The target is TsaE, a bacterial tRNA threonylcarbamoyladenosine biosynthesis protein.

Target sequence: MTTQLRHRAFVTMSEASRFPTDSGDEVLFVVESNSPRETKAWGRRLASLLRGGELIGLTGELGAGKTCFIKGLARGLRLREEDILSPTFTMIQEHHGRLGLYHIDLYRLEAPTLDDMGLREYLFSDAVAAVEWFERLQEASELETLSIRISYAGASSRRIEFRAGGSRYHALVGELRRRFS

Starting binder: MSREERIEANYRRLLRLFEELKKQPGAEELVKSIRRQIKELKDPKLTKERRRRAIKIMIINIENFLKNQ

All structures and binding outcomes here are computed, and none has been checked by experiment.

## Variant 1

In the R52V/R53I/K56M variant, the predicted interaction with the target is greatly weakened. In the starting design, Arg53 and Lys56 on helix 3 form salt bridges with the target's Glu94 and Glu121, while Arg52 grazes Glu121. No reliable pose emerges, plausibly because hydrophobic replacements leave those carboxylates unpaired.

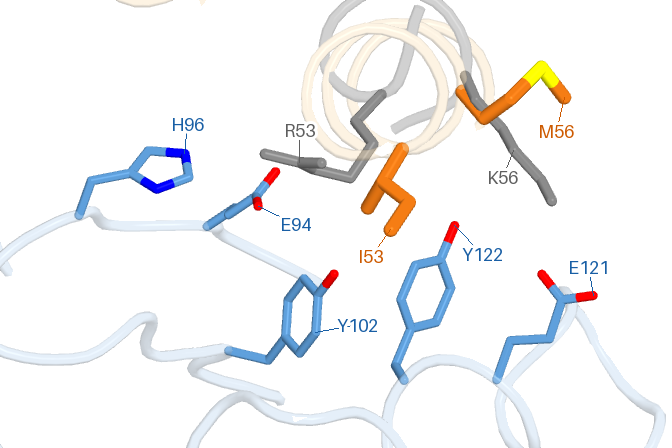
R53I and K56M near the target's Glu94 and Glu121, with old side chains gray, new ones orange and target residues blue. Here and below, any dashes link polar atoms that lie close in one sampled model; the discussion ignores those that don't recur across predictions.

## Variant 2

L30M/R50D/R53L/I57L is predicted to be highly unfavorable for binding. The binder loses Arg53's salt bridge, turns Arg50 acidic beside the target's His96, and reshapes Ile57, which packs against the target's Ile92, Glu94 and Tyr122. With no dependable pose, these effects cannot be separated.

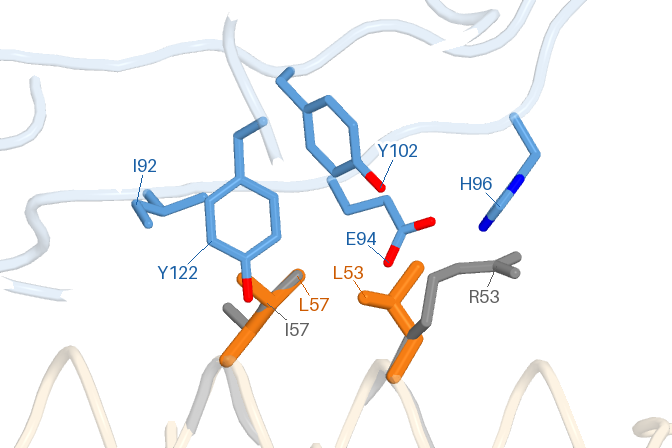
I57L and R53L laid onto the earlier pose, near the target's Ile92, Glu94 and Tyr122.

## Variant 3

The R52Y/R53K/N68K variant's predicted affinity is lower than the working design's, and its placement is uncertain. Binder positions 52 and 68 had only marginal contacts. Lysine keeps the charge at 53 but may not reproduce arginine's fit against the target's Glu94.

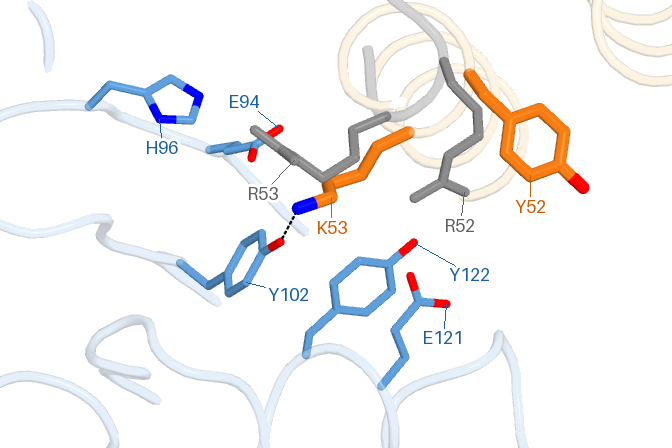
R53K and R52Y near the target's Glu94, Glu121 and Tyr122.

## Variant 4

In the M1P/K45S/K56R/K67A variant, the modelled interaction is essentially preserved. Arg56 keeps the salt bridge to the target's Glu121, so either basic residue seems to serve here. The other positions make no lasting contact, and the starting design is retained.

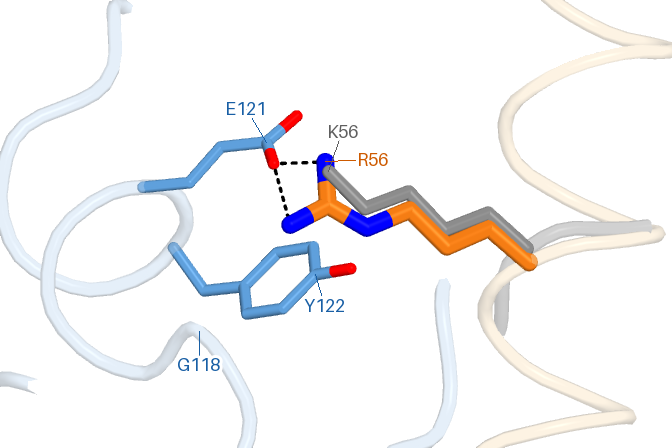
K56R with the target's Gly118, Glu121 and Tyr122.

## Variant 5

L14A/S33Y/A54K is predicted to be favorable for binding, and becomes the working design. Ser33 and Ala54 had no stable contacts. Tyr33, on helix 2, now rests against the target's Leu85 and Gln93 and hydrogen-bonds to the Glu94 backbone, while Lys54 pairs with that glutamate's side chain. Ala14 stays off the interface.

The binder's Arg36 also gains a salt bridge to the target's Asp83. These additions apparently outweigh some packing lost by binder residues Arg53, Ile60 and Asn61.

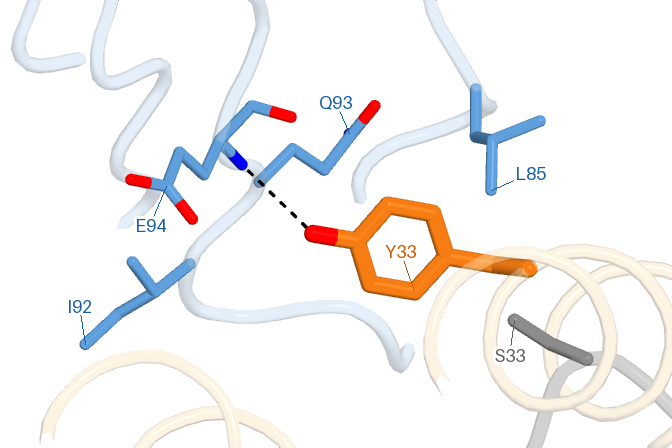
S33Y with the target's Leu85, Ile92, Gln93 and Glu94.

## Variant 6

The R36K/K48L variant's predicted affinity is higher than the working design's, and both mutations are carried forward. Yet Lys36 gives up the salt bridge to the target's Asp83, and Leu48 makes no stable contact. The benefit may be indirect: the binder's Arg53 backbone now hydrogen-bonds to the target's Tyr122, and Lys56 settles against the target's Gly118 and Glu121.

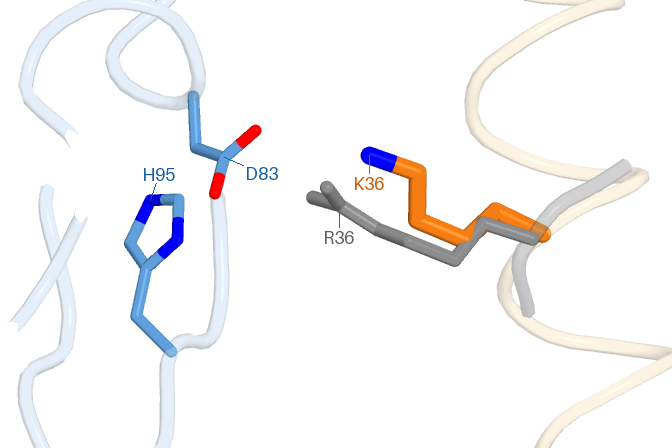
R36K with the target's Asp83 and His95.

## Variant 7

In the Y33R/R53P/K54F/K56R variant, the predicted interaction is greatly weakened, with no trustworthy pose. The binder loses its Tyr33 ring, Lys54's bridge to the target's Glu94, and Arg53, which by now pairs with the target's Glu121. Proline probably also distorts helix 3. K56R, tolerated earlier, is the least likely cause.

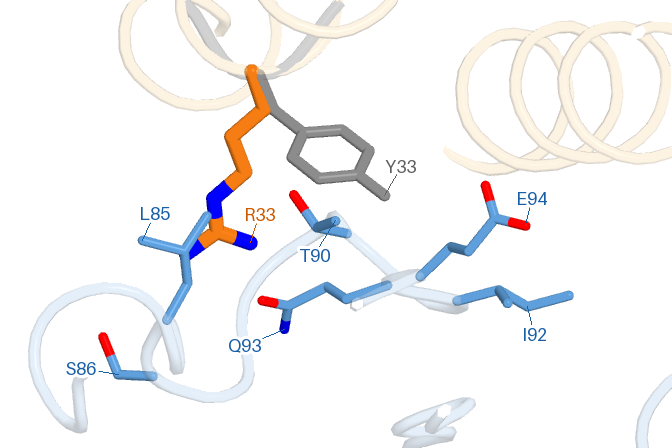
Y33R laid onto the earlier pose, near the target's Leu85, Thr90, Gln93 and Glu94.

## Variant 8

R50M/I57E is predicted to be highly unfavorable for binding, and yields no settled pose. Met50 cannot replace arginine's hydrogen bond to the target's His96. Ile57 nestles among the target's Ile92, Glu94, Tyr102 and Tyr122, so glutamate there would probably bury a negative charge next to another.

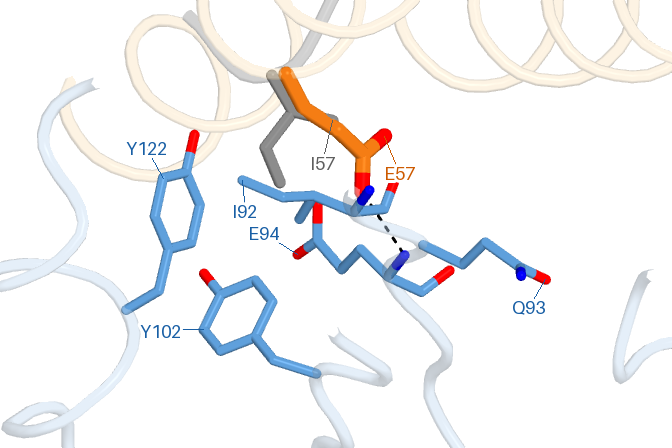
I57E with the target's Ile92, Glu94, Tyr102 and Tyr122.

## Variant 9

The E29R/K54N variant's predicted affinity is lower than the working design's. Binder position 29 only skims the target's loop around Leu85, before and after. The likelier cause is Asn54, which is shorter than lysine, uncharged, and loses the salt bridge to the target's Glu94.

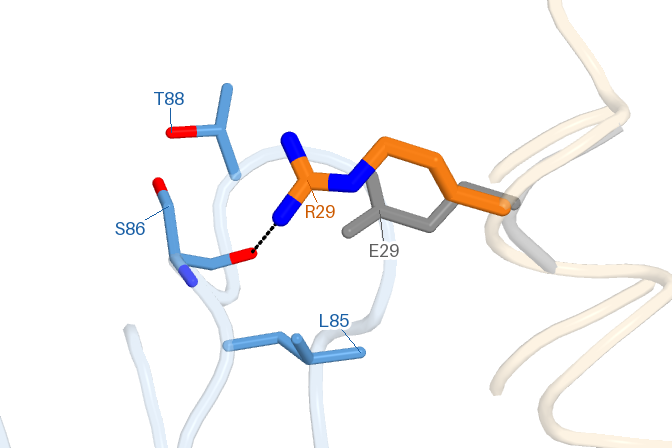
E29R with the target's Leu85, Ser86 and Thr88.

## Variant 10

In the E29N/E40K/R50Q variant, the modelled interaction is roughly preserved, and the working design stands. None of the new side chains holds a contact. Position 50 loses its hydrogen bond to the target's His96, and the binder's Tyr33 slips off the target's Leu85, suggesting that both contacts are dispensable.

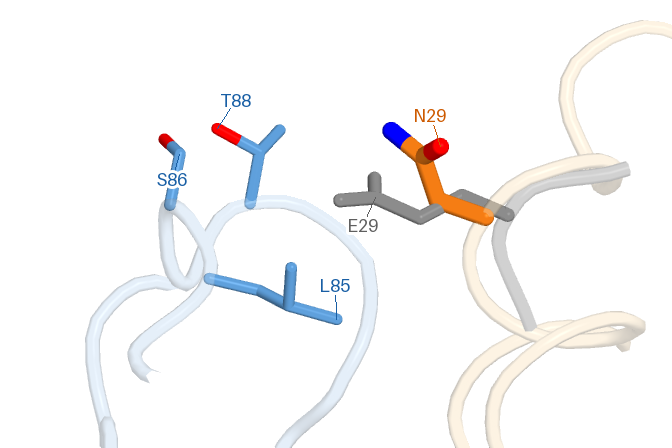
E29N with the target's Leu85, Ser86 and Thr88.

## Variant 11

E29N/I34T/K39E/M58Q is predicted to be favorable for binding, and all these mutations enter the working design. Asn29 only brushes the target's Leu85, and the other mutated positions have no stable contact before or after. The binder's Asn64 gains packing against the target's Met91, but the contacts do little to explain the improvement.

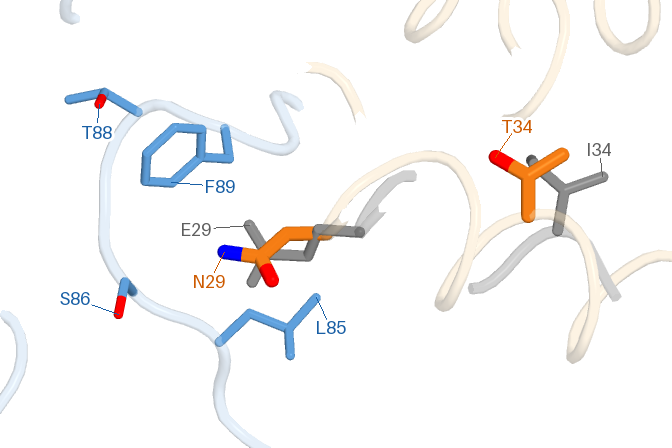
E29N and I34T with the target's Leu85, Ser86, Thr88 and Phe89.

## Variant 12

The E49R/R50T/R53M/F65M variant's predicted affinity is far lower than the working design's. Arg49 removes a like-charge clash with the target's Glu121, and Met65 packs against the target's Phe89. However, Met53 lies against Glu121 without pairing with it, and Thr50 loses the bond to the target's His96. The binder shifts, and its Arg52 loses a salt bridge to Glu121 too. Added hydrophobic contact seems a poor substitute for charge pairing here.

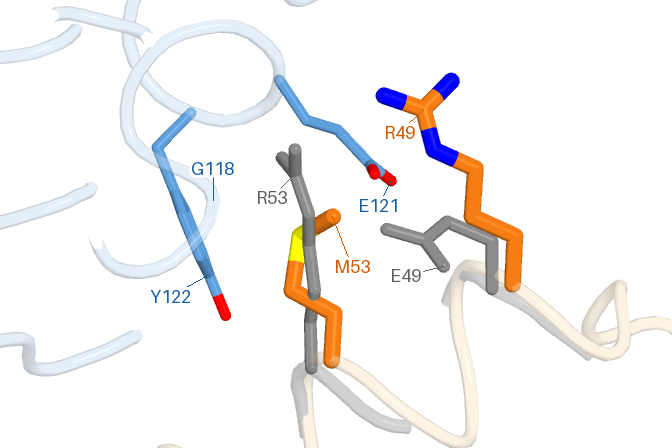
R53M and E49R near the target's Gly118, Glu121 and Tyr122, with the old binder laid onto the new pose.

## Variant 13

In the E49M/R50K/R52N/I60L variant, the predicted interaction is greatly weakened. Asn52 loses the bridge to the target's Glu121, and Lys50 the bond to its His96. Leu60 still meets the target's Ile92 and Met117 but no longer Met91. The binder's Arg53 and Lys56 also lose hydrogen bonds. Removing Glu49's repulsion apparently cannot offset this loosening of helix 3.

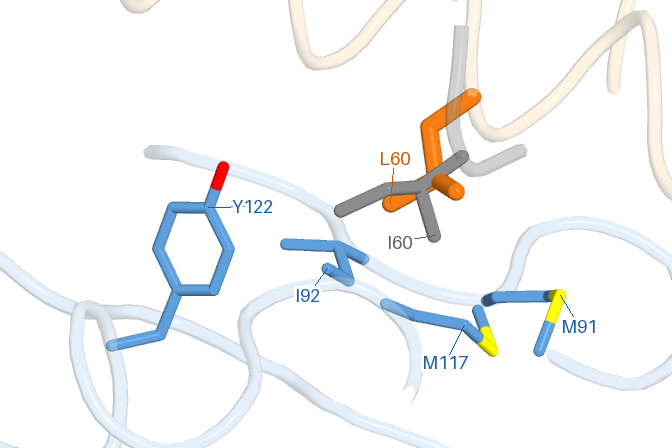
I60L with the target's Met91, Ile92, Met117 and Tyr122.

## Variant 14

K56S/N61Q is predicted to be highly unfavorable for binding. Lys56 bridges to the target's Glu121, hydrogen-bonds to the Gly118 backbone and lies along Tyr122, and serine does none of this. Gln61 keeps asparagine's bonds to the target's Met91 and Ile92 backbone, so losing the lysine is the likelier cause, though the longer amide may contribute to an accompanying shift in pose.

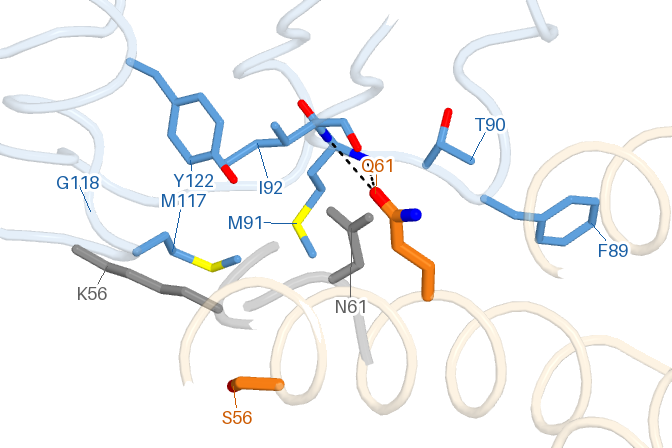
N61Q and K56S with the target's Met91, Ile92, Gly118 and Tyr122.

## Variant 15

The Y33D/K56R/N64V variant's predicted affinity is lower than the working design's. Asp33 hardly reaches the target's Leu85 and Thr90 and loses the bond to the Glu94 backbone, suggesting that tyrosine's bulk and reach matter. Arg56 still pairs with the target's Glu121 but lets go of Gly118. Val64 trades the target's Met91 for Arg108 and Leu109.

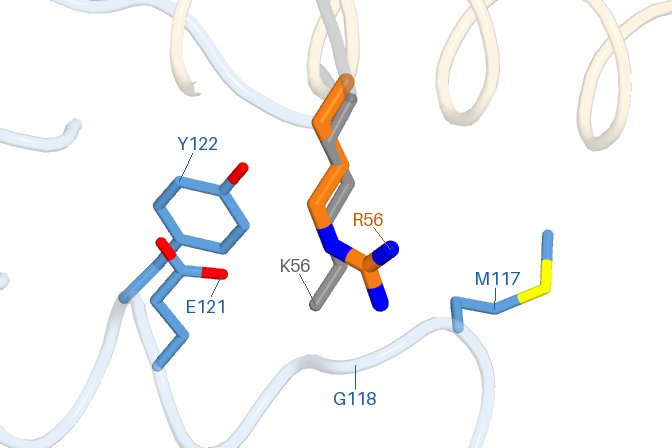
K56R with the target's Met117, Gly118, Glu121 and Tyr122.

## Variant 16

In the K23G/N64V variant, the modelled interaction is about the same, and the working design is kept. Gly23 is off the interface, and Val64 moves from the target's Met91 to Arg108 and Met117. The binder's Arg53 now rests against the target's Glu121 without a salt bridge. This tolerance suggests that the previous variant's decline came from Y33D, K56R or both.

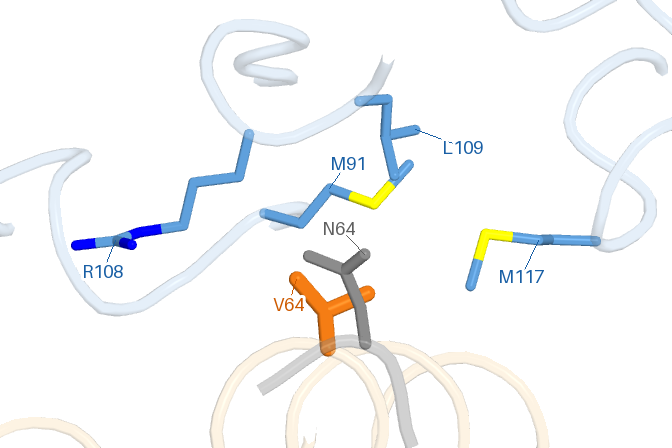
N64V with the target's Met91, Arg108, Leu109 and Met117.

## Variant 17

R6K/R50Q/N61Y/N64V is predicted to be highly unfavorable for binding, leaving no credible pose. R50Q and N64V were each tolerated before, and binder position 6 makes no stable contact. That points to Tyr61, whose bulky ring probably cannot reproduce the amide's hydrogen bonds to the target's Met91 and Ile92 backbone.

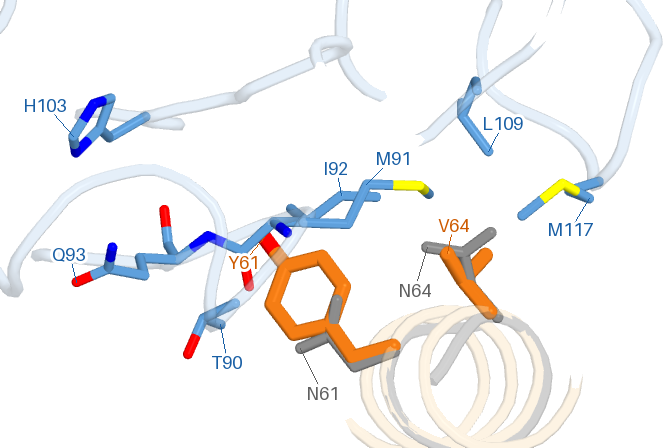
N61Y and N64V laid onto the earlier pose, near the target's Met91, Ile92 and Met117.

## What the target wants

The best design overall is variant 11, carrying L14A/E29N/S33Y/I34T/R36K/K39E/K48L/A54K/M58Q. Its interface is confidently modelled, and it is predicted to bind far better than the start.

Final binder: MSREERIEANYRRALRLFEELKKQPGAENLVKYTRKQIEELKDPKLTLERRRRKIKIQIINIENFLKNQ

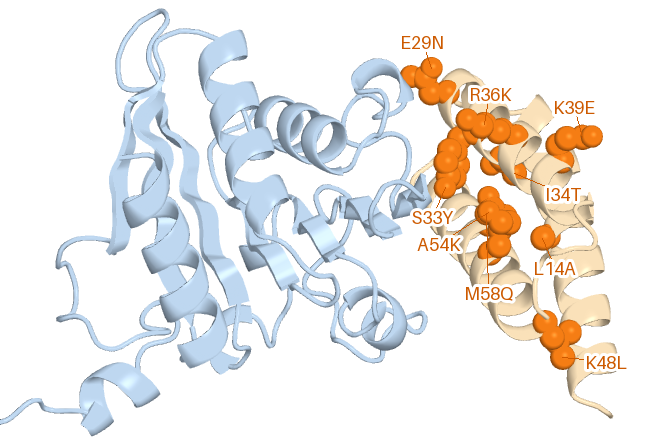
The final complex, with the target pale blue, the binder pale orange and side chains that differ from the start as orange spheres.

The predictions favor a binder whose helix 3 has a hydrophobic center flanked by basic residues. Ile57 and Ile60 cover the target's patch of Met91, Ile92, Tyr102, Met117 and Tyr122. Arg52, Arg53 and Lys56 pair with the target's Glu121, and Lys54 with its Glu94. The target's backbone is engaged by an amide at binder position 61 and by Tyr33, which extends the interface onto helix 2. Binder positions 29, 50 and 64 allow some variation.

Most of these preferences are inferred from combined mutations. The predictions argue against removing the positive charges at binder positions 52, 53, 54 and 56, or introducing an acid at 57, a charged residue at 33, a bulky ring at 61 or a proline within helix 3.